An aspartate in a loop just ahead of a helix is the most distinctive residue of this site on a Mutator family transposase from Nocardia. In the starting complex with an antibody Fv, it forms salt bridges with heavy-chain arginines while lying close to a heavy-chain aspartate. Every structure and binding outcome described here is a computational prediction rather than a measurement.

Target sequence, possibly a single domain: MANEEDKHISEVVTRLEQRYPQIDADTVADIVHNAFQHFATSPIREFVPLLVERNADRVLSNSS

Starting design: VH: QVQLVQSGAEVKKPGASVKVSCKASGYTFTDYDIHWVRQAPGQGLEWMGYISPKDGDTKYAQNFQDRVTMTRDTSISTAYMELSRLRSDDTAVYYCARGDGSAYLAGLFRYWGQGTTVTVSS VL: DIVMSQSPSSLSASVGDRVTITCKSSQSLFDSDLGMNLLAWYQQKPGKSPKLLIYWASYRASGVPDRFSGSGSGTDFTLTISSLQPEDFATYYCQQLYSDATFGQGTKLEIK

Predicted starting complex, target first:
Amino acid sequence: MANEEDKHISEVVTRLEQRYPQIDADTVADIVHNAFQHFATSPIREFVPLLVERNADRVLSNSS
Amino acid sequence: QVQLVQSGAEVKKPGASVKVSCKASGYTFTDYDIHWVRQAPGQGLEWMGYISPKDGDTKYAQNFQDRVTMTRDTSISTAYMELSRLRSDDTAVYYCARGDGSAYLAGLFRYWGQGTTVTVSS
Amino acid sequence: DIVMSQSPSSLSASVGDRVTITCKSSQSLFDSDLGMNLLAWYQQKPGKSPKLLIYWASYRASGVPDRFSGSGSGTDFTLTISSLQPEDFATYYCQQLYSDATFGQGTKLEIK
């Protein structure tokens, strides 16, 4: 359900903000939400938070 | 909350110098570069340079290389920009702005000071 | 030095209009290591500091309404406002992030 998925995405933001303390927290959130939009039309929702985290982590790692 | 608070307005004569301060709060000052950008009346934004507060390293735009000095005092989380040998076309609003990180985020300005008006007139 | 050129210099539009503003750079802003175009857009209202809208050509900053979007690649970039609101009266600037920080000359948007 959308409420549960949104909660998992918020947890991804929190984890990645902690992993990248030298990147602005709002920028980390932007990158996670951009990754989430990439999977907006995925038919299999249960993997979306995992794929979002992997995608966002890759972008964050390369941006600094 | 990230804040950049700048010193107050200045009126200067040609040939003088001005030193503008930018006090940062709400984050670890030494983790992010501070940039300076000015805007003459009715004109666009002009980048002047940056200082890295961790080591004090600077880079200045070519047009300002011989007249600008950027410094910081990490004990009070404050960056400074000093412009010397002022002339009337230096009349502008001077902003400090914080980068969002390093590398591909260093030149991205999410947070800005309120601006400091410097007027240069005889 | 990278030169940034915006068009138009100014425009007037009505509430609800779709507005596009373009920005051209004198060289490509694409970075192959990051895989992104190093271009940002800012909004500035009279008497106020600039506000970040878009970065890396298409990433919307936190708190920016979804009617704002960015697109383009290489040397040609567009900021789009899909349904203009009264509060969108401002000057808009593009900025390259490729080397240093160079701004376009601005586009003044007036709302009728």
């Amino acid at each position: 359900m959308a409420n549960e998925e949104d909660k998992h995405i918020s947890e991804v933001v929190t984890r990645l903000e902690q992993r990248y303390p030298q990147i602005d927290a709002d920028t980390v959130a932007d990158i996670v939400h951009n990754a989430f939009q990439h999977f907006a039309t995925s038919p299999i929702r249960e993997f979306v938070p995992l794929l979002v985290e992997r995608n966002a982590d890759r972008v964050l790692s390369n941006s600094s | 909350q990230v804040q950049l608070v700048q010193s107050g307005a200045e009126v200067k004569k040609p040939g003088a110098s001005v030193k503008v301060s930018c006090k940062a709060s709400g984050y670890t000052f030494t983790d992010y570069d501070i940039h300076w950008v000015r805007q003459a009346p009715g004109q666009g934004l002009e980048w002047m340079g940056y200082i890295s507060p961790k080591d004090g390293d600077t880079k200045y735009a070519q047009n300002f290389q011989d007249r600008v000095t950027m410094t910081r005092d990490t004990s009070i989380s404050t960056a400074y920009m000093e412009l010397s040998r002022l002339r009337s076309d230096d009349t502008a609003v001077y902003y400090c702005a914080r980068g969002d990180g390093s590398a591909y985020l260093a030149g991205l300005f999410r947070y800005w000071g309120q601006g400091t008006t410097v007027t240069v007139s005889s | 030095d990278i030169v940034m050129s915006q068009s138009p210099s100014s425009l007037s539009a009505s509430v609800g209009d779709r507005v596009t503003i373009t920005c051209k750079s004198s060289q490509s802003l694409f970075d192959s290591d990051l895989g992104m175009n190093l271009l940002a857009w800012y909004q500035q209202k009279p008497g106020k500091s600039p506000k970040l809208l878009i970065y890396w050509a298409s990433y919307r900053a936190s708190g920016v309404p979804d009617r704002f979007s960015g697109s383009g690649s290489g040397t040609d970039f567009t900021l789009t406002i899909s349904s203009l609101q009264p509060e969108d009266f401002a000057t808009y600037y593009c900025q390259q992030l490729y080397s240093d920080a160079t701004f376009g000359q601005g586009t003044k948007l007036e709302i009728k």

Numbering is sequential along each chain, which makes this aspartate target Asp24. The site includes its loop, the following helix and the target's C-terminal end. Each mutant is made from and compared with the running best, initially the starting design.

## Mutant 1

Heavy-chain Asp100Tyr is combined with light-chain Tyr55Val and Tyr59Trp. The original residues touch, respectively, target Asp24 and Thr27, Thr27 and Asp30, and Ile31 and Asn34. For this binder, the combination is predicted to hinder binding severely. No reliable pose emerges, so the loss cannot be traced to any one substitution, and the starting design stays.

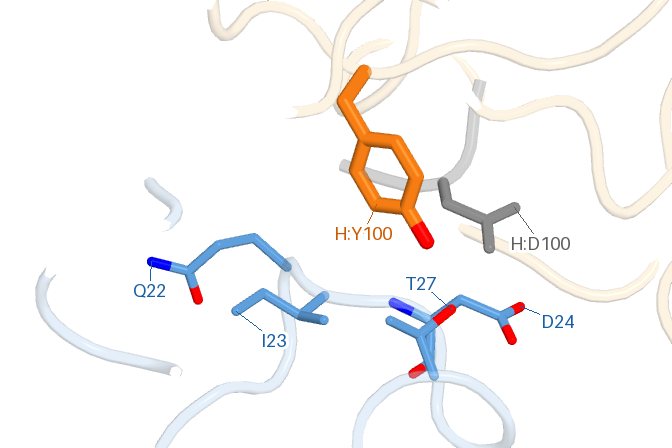
Heavy-chain Asp100Tyr is overlaid on the earlier pose, with the old side chain gray, the new one orange, and target Gln22, Ile23, Asp24 and Thr27 blue. Each close-up shows one of several predicted models, with close polar atoms joined by dashes; some don't hold up in repeat predictions, and the text doesn't count them.

## Mutant 2

Heavy-chain Ala103Gln and Arg110Asn accompany light-chain Tyr55His. The alanine rests against target Ser64, the arginine forms salt bridges with target Asp24 and Asp30, and the tyrosine hydrogen-bonds to Asp30. This variant is predicted to bind the target far worse and is dropped. Its placement is uncertain, though removing a positive charge from an acidic patch plausibly contributes.

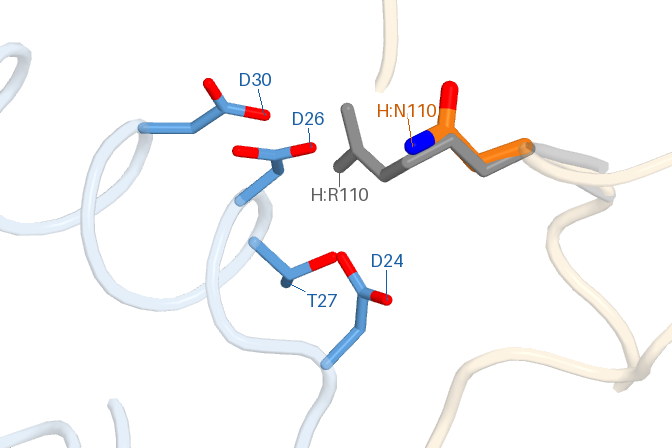
Heavy-chain Arg110Asn is overlaid on the earlier pose beside target Asp24, Asp26, Thr27 and Asp30.

## Mutant 3

Heavy-chain Tyr104Lys changes a CDR-H3 residue that lies against target Ser63 and shares a backbone hydrogen bond with it. The substitution favors predicted binding and enters the running best. Lysine keeps both interactions, so the contacts do not explain the gain. Its charge may suit a target that is acidic overall.

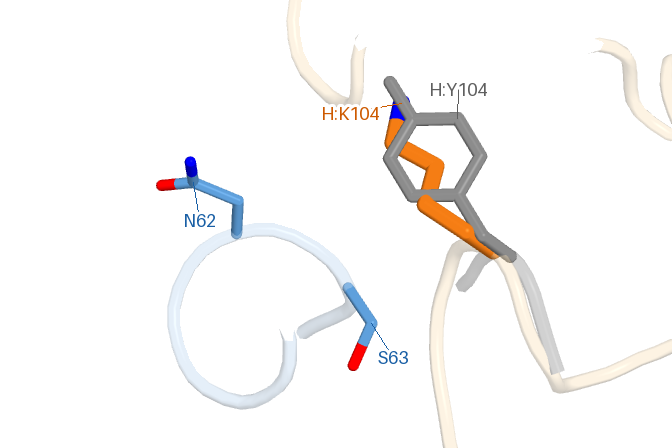
Heavy-chain Tyr104Lys is shown with target Asn62 and Ser63.

## Mutant 4

Heavy-chain Arg110Phe replaces the arginine that bridges target Asp24 and Asp30 and hydrogen-bonds to Thr27. If this substitution is applied, predicted binding goes down sharply, and the arginine stays. No dependable complex is obtained. An aromatic ring offers bulk but neither charge nor hydrogen-bond donors, which probably leaves the target's carboxylates poorly partnered.

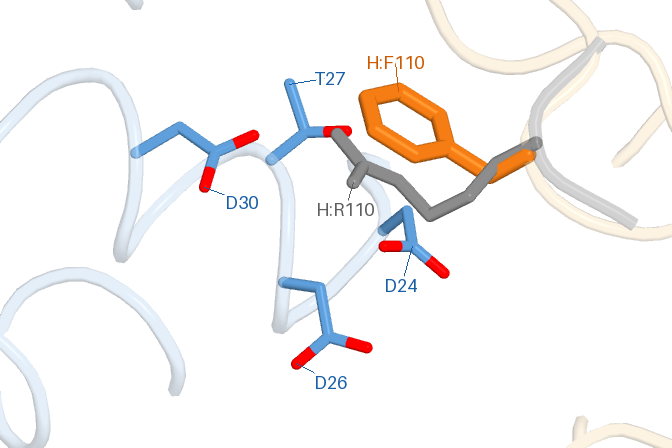
Heavy-chain Arg110Phe is superimposed on the earlier pose near target Asp24, Asp26, Thr27 and Asp30.

## Mutant 5

Heavy-chain Asp100Ser joins light-chain Asp33Glu and Leu34His. The heavy-chain aspartate contacts target Asp24 and Thr27, while in CDR-L1 the aspartate grazes target Asn62 and the leucine covers Asn62 and Ser63. With these substitutions, predicted affinity falls steeply, and none is kept. The binder cannot be placed reliably, so it is unclear whether relieving the like-charge pairing with target Asp24 would help by itself.

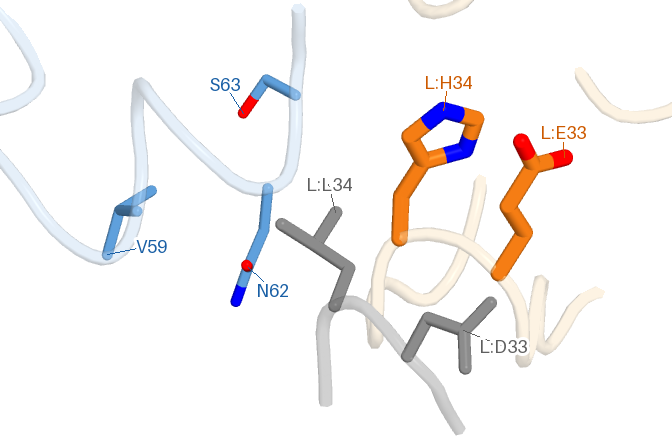
Light-chain Leu34His and Asp33Glu are shown with target Val59, Asn62 and Ser63.

## Mutant 6

Heavy-chain Arg110Leu puts an aliphatic side chain in place of the salt-bridge partner of target Asp24 and Asp30. For this binder, leucine is expected to hinder binding greatly and is rejected. Again there is no trustworthy pose. Since neither leucine nor phenylalanine serves, the position appears to need arginine's charge and polar reach.

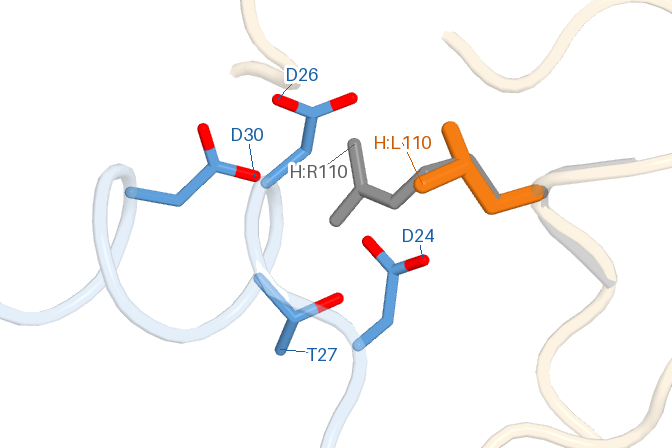
Heavy-chain Arg110Leu is overlaid on the earlier pose with target Asp24, Asp26, Thr27 and Asp30.

## Mutant 7

Heavy-chain Pro53Ala in CDR-H2 is paired with light-chain Leu38Met in CDR-L1. Neither original residue touches the target consistently. The variant is predicted to bind about the same, leaving the running best unchanged. The new residues also make no lasting contact, which probably explains the tolerance.

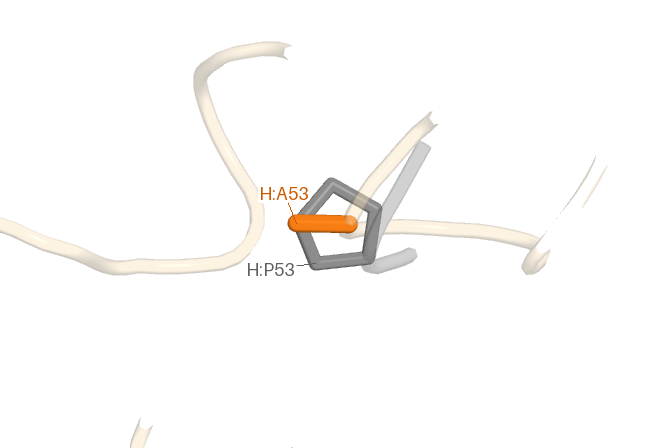
Heavy-chain Pro53Ala is shown, with no target residue near enough to draw.

## Mutant 8

Heavy-chain Leu108Ile and light-chain Gly35Glu also alter residues without persistent target contacts. Together they have a neutral influence on modelled binding and are not carried forward. The isoleucine stays out of contact, the glutamate only brushes target Arg58, and heavy-chain Leu105 loses its packing against target Thr27. Opposite charges that meet so marginally seem to offer little.

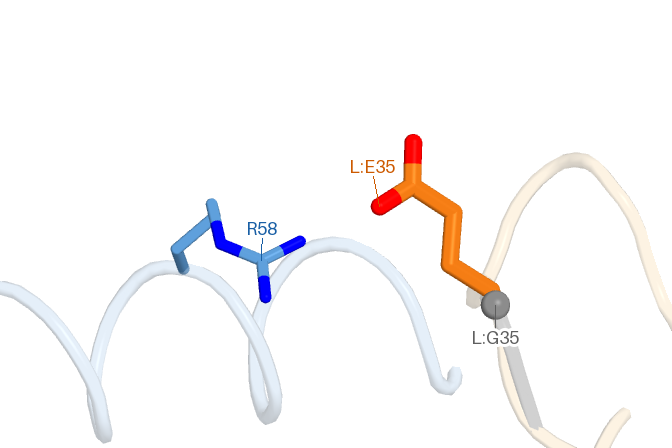
Light-chain Gly35Glu is shown with target Arg58.

## Mutant 9

Light-chain Tyr55Asn changes a framework residue that lies against target Thr27 and Asp30 and hydrogen-bonds to the latter. If it is applied, predicted binding goes down, so tyrosine is retained. Asparagine preserves the hydrogen bond but loses the packing. Heavy-chain Ser102 gains contact with target Ser63, while heavy-chain Asp100 and Ala103 lose contacts with target Asp24 and Ser64, respectively. The tyrosine ring may therefore both cover the helix and help seat CDR-H3.

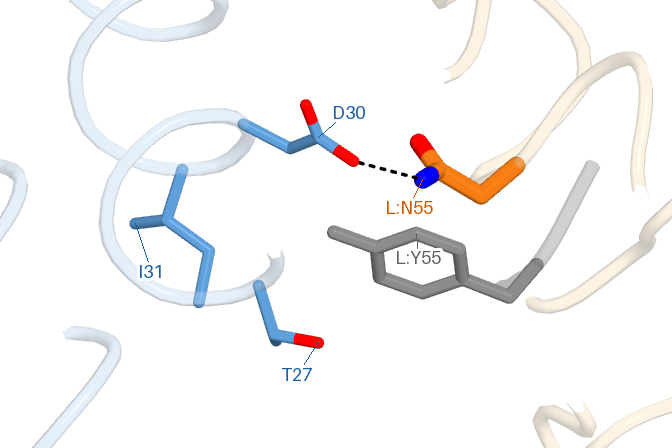
Light-chain Tyr55Asn is shown with target Thr27, Asp30 and Ile31.

## Mutant 10

Heavy-chain Leu105Val shortens a side chain that sits among target Ile23, Thr27 and Ser63. With valine in the binder, predicted affinity falls sharply, and leucine stays. No convincing pose is found. The shorter, beta-branched valine probably cannot fill the space where the target's loop, helix and C-terminal end meet.

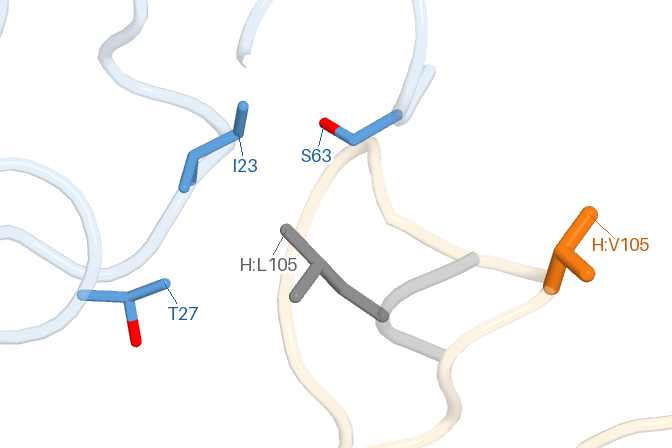
Heavy-chain Leu105Val is laid over the earlier pose beside target Ile23, Thr27 and Ser63.

## Mutant 11

Light-chain Met36Glu and Tyr59Leu are made together. The methionine, initially against target Val59, has no stable contact in the running best, and the tyrosine touches target Ile31 and Asn34. For this binder, the pair is predicted to help binding and is carried forward. Leucine meets target Asp30 and Asn34, glutamate finds no regular partner, and heavy-chain Arg110 stops packing against target Thr27. These contacts do not explain the gain, and neither substitution can be credited alone.

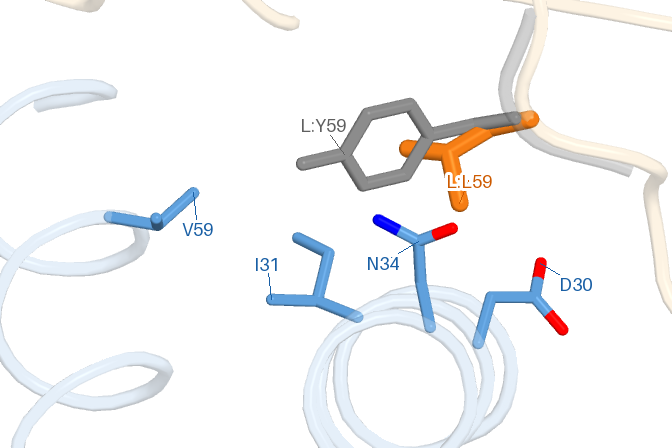
Light-chain Tyr59Leu is shown with target Asp30, Ile31, Asn34 and Val59.

## Mutant 12

Light-chain Asp33Glu and Gly35Glu accompany the light-chain reversion Leu59Tyr. The aspartate's backbone hydrogen-bonds to target Asn62, the glycine has no lasting contact, and the leucine touches target Asp30 and Asn34. This variant is expected to bind about the same and is not adopted. Light-chain Glu33 merely grazes target Asn62, light-chain Glu35 stays free, and the tyrosine returns to target Ile31 and Asn34. Unless opposing effects cancel, this helix face accepts either leucine or tyrosine.

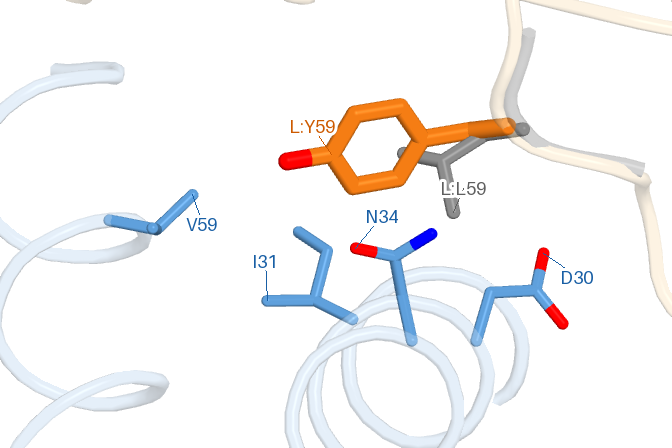
Light-chain Leu59Tyr is shown with target Asp30, Ile31, Asn34 and Val59.

## Mutant 13

Heavy-chain Tyr32Phe and Ala103Pro are combined with light-chain Leu59Tyr. Heavy-chain Tyr32 lies along target Gln22 to Asp24 and hydrogen-bonds to that loop's backbone. The alanine touches target Ser64, and the leucine target Asp30 and Asn34. The set favors predicted binding and becomes the running best.

Phenylalanine keeps the packing without the hydrogen bonds, proline still meets target Ser64, and the restored tyrosine covers target Ile31 and Asn34. Heavy-chain Gly101 gains a backbone hydrogen bond with target Gln22 and heavy-chain Asp100 reaches target Ile23, while heavy-chain Leu105 leaves target Ser63. Proline may stiffen CDR-H3 in a useful shape, but its contribution is not isolated.

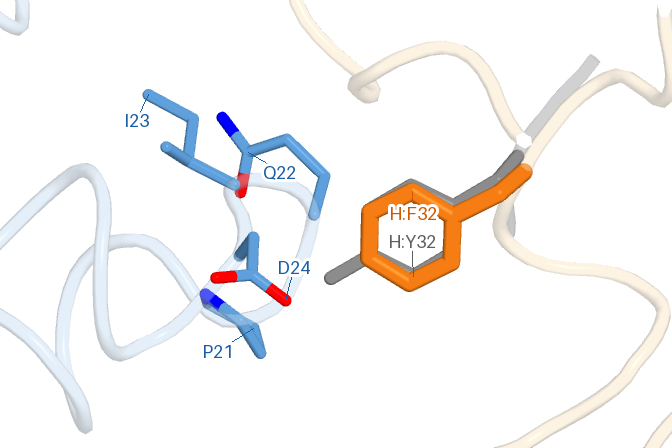
Heavy-chain Tyr32Phe is shown with target Pro21, Gln22, Ile23 and Asp24.

## Mutant 14

Heavy-chain Ser102Phe enlarges a residue that now sits between target Ile23 and Ser63, hydrogen-bonded to the latter. If it is applied, computed binding goes down steeply, and serine stays. The ring reaches further, to target Val59 and Leu60, but the hydrogen bond disappears, and heavy-chain Asp100, Gly101 and Pro103 all lose contacts. The added bulk seems to displace the surrounding loop, outweighing the new hydrophobic packing.

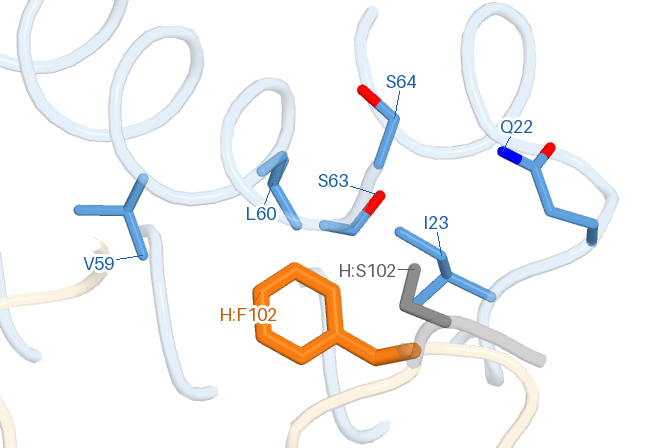
Heavy-chain Ser102Phe is shown with target residues including Ile23, Val59, Leu60 and Ser63.

## Mutant 15

Heavy-chain Gly101Arg and Pro103Thr replace the glycine bonded to the backbone of target Gln22 and the proline against target Ser64. With both in place, predicted affinity falls greatly, and neither is kept. Threonine adds hydrogen bonds to the backbone of target Ser63 and Ser64, but arginine finds no stable partner, and heavy-chain Asp100 loses contacts with target Asp24 and Thr27. The loop's shape may depend on glycine's freedom, proline's restraint or both.

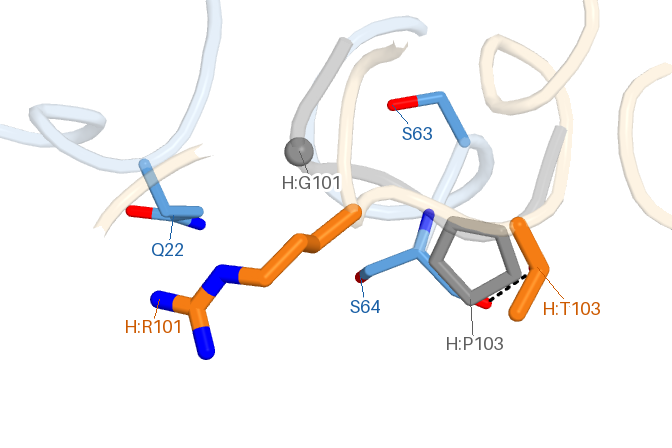
Heavy-chain Pro103Thr and Gly101Arg are shown with target Gln22, Ser63 and Ser64.

## Mutant 16

Heavy-chain Phe32Tyr and Ser102Leu come with light-chain Gly35Glu. The phenylalanine lies along target Gln22 to Asp24, the serine touches target Ile23 and Ser63, and the glycine has no regular contact. For this binder, the combination is predicted to hinder binding severely and is discarded. Tyrosine trades packing for a hydrogen bond to the backbone of target Gln22, leucine packs without serine's hydrogen bond, and glutamate stays free. Heavy-chain Asp100 loses contacts with target Ile23 and Asp24, possibly through crowding by the leucine.

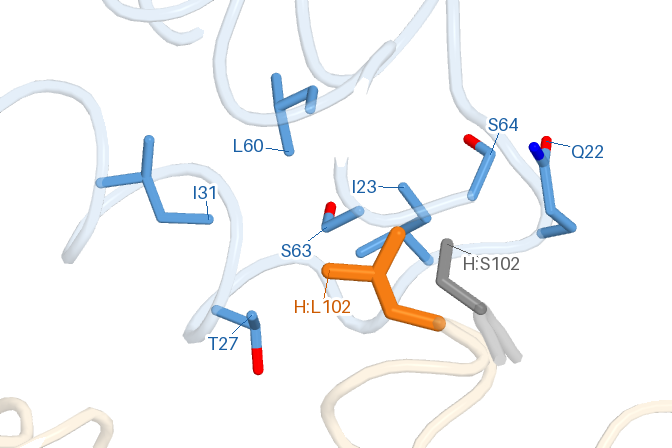
Heavy-chain Ser102Leu is shown with target residues including Ile23, Thr27, Leu60 and Ser63.

## Mutant 17

Heavy-chain Phe32Tyr, beside target Gln22 to Asp24, is paired with light-chain Asp33Glu, where the aspartate skims target Asn62. The variant is predicted to bind about the same, and the running best stands. Tyrosine touches target Gln22 and Asp24 and hydrogen-bonds to the latter's backbone, while the glutamate remains peripheral. Either aromatic ring therefore seems acceptable against the target loop.

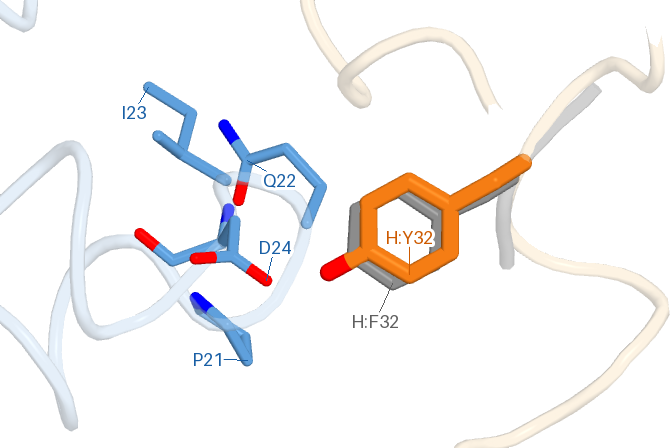
Heavy-chain Phe32Tyr is shown with target Pro21, Gln22, Ile23 and Asp24.

## Mutant 18

Heavy-chain Ser102Leu and light-chain Asp33Glu replace the serine between target Ile23 and Ser63 and the aspartate near target Asn62. The pair strongly disfavors predicted binding and is rejected. Leucine extends to target Ser64 but loses the hydrogen bond to Ser63, and the glutamate's backbone bonds to target Asn62. Heavy-chain Asp100 again loses contacts with target Ile23 and Asp24. Because light-chain Asp33Glu also occurs in neutral mutants, the leucine is the likelier cause.

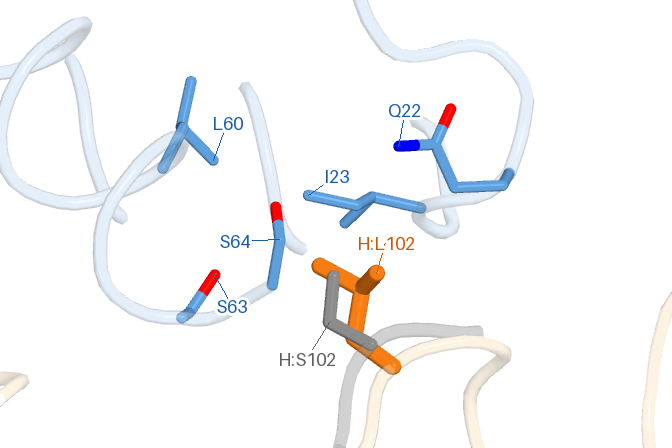
Heavy-chain Ser102Leu is shown with target Gln22, Ile23, Leu60, Ser63 and Ser64.

## What the predictions favor

The best design overall is mutant 13, which is predicted to bind far better than the start. It carries heavy-chain Tyr32Phe, Ala103Pro and Tyr104Lys and light-chain Met36Glu, with light-chain Tyr59 restored.

Final design: VH: QVQLVQSGAEVKKPGASVKVSCKASGYTFTDFDIHWVRQAPGQGLEWMGYISPKDGDTKYAQNFQDRVTMTRDTSISTAYMELSRLRSDDTAVYYCARGDGSPKLAGLFRYWGQGTTVTVSS VL: DIVMSQSPSSLSASVGDRVTITCKSSQSLFDSDLGENLLAWYQQKPGKSPKLLIYWASYRASGVPDRFSGSGSGTDFTLTISSLQPEDFATYYCQQLYSDATFGQGTKLEIK

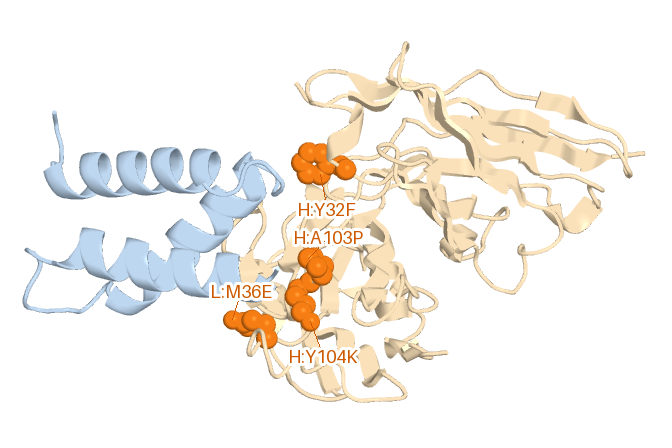
The final complex is shown with the target pale blue, the binder pale orange and the side chains that differ from the start as orange spheres.

The predictions favor a binder that meets the target's acidic patch with well-placed positive charge: heavy-chain Arg110 bridging target Asp24 and Asp30, supported by heavy-chain Arg98. Nearby, they favor the full length of heavy-chain Leu105 against target Ile23 and Thr27, and light-chain Tyr55 for both packing and hydrogen bonding. At the tip of heavy-chain CDR-H3, the preferred arrangement is Gly101, a small hydrogen-bonding Ser102, Pro103 and Lys104, the last being the only gain isolated by a single substitution.

There appears to be more latitude at heavy-chain position 32, which takes phenylalanine or tyrosine, and at light-chain position 59, which takes tyrosine or leucine. The predictions argue against removing the charge of heavy-chain Arg110, shortening heavy-chain Leu105 or light-chain Tyr55, and putting a bulky hydrophobic residue at heavy-chain position 102, even when it touches more of the target.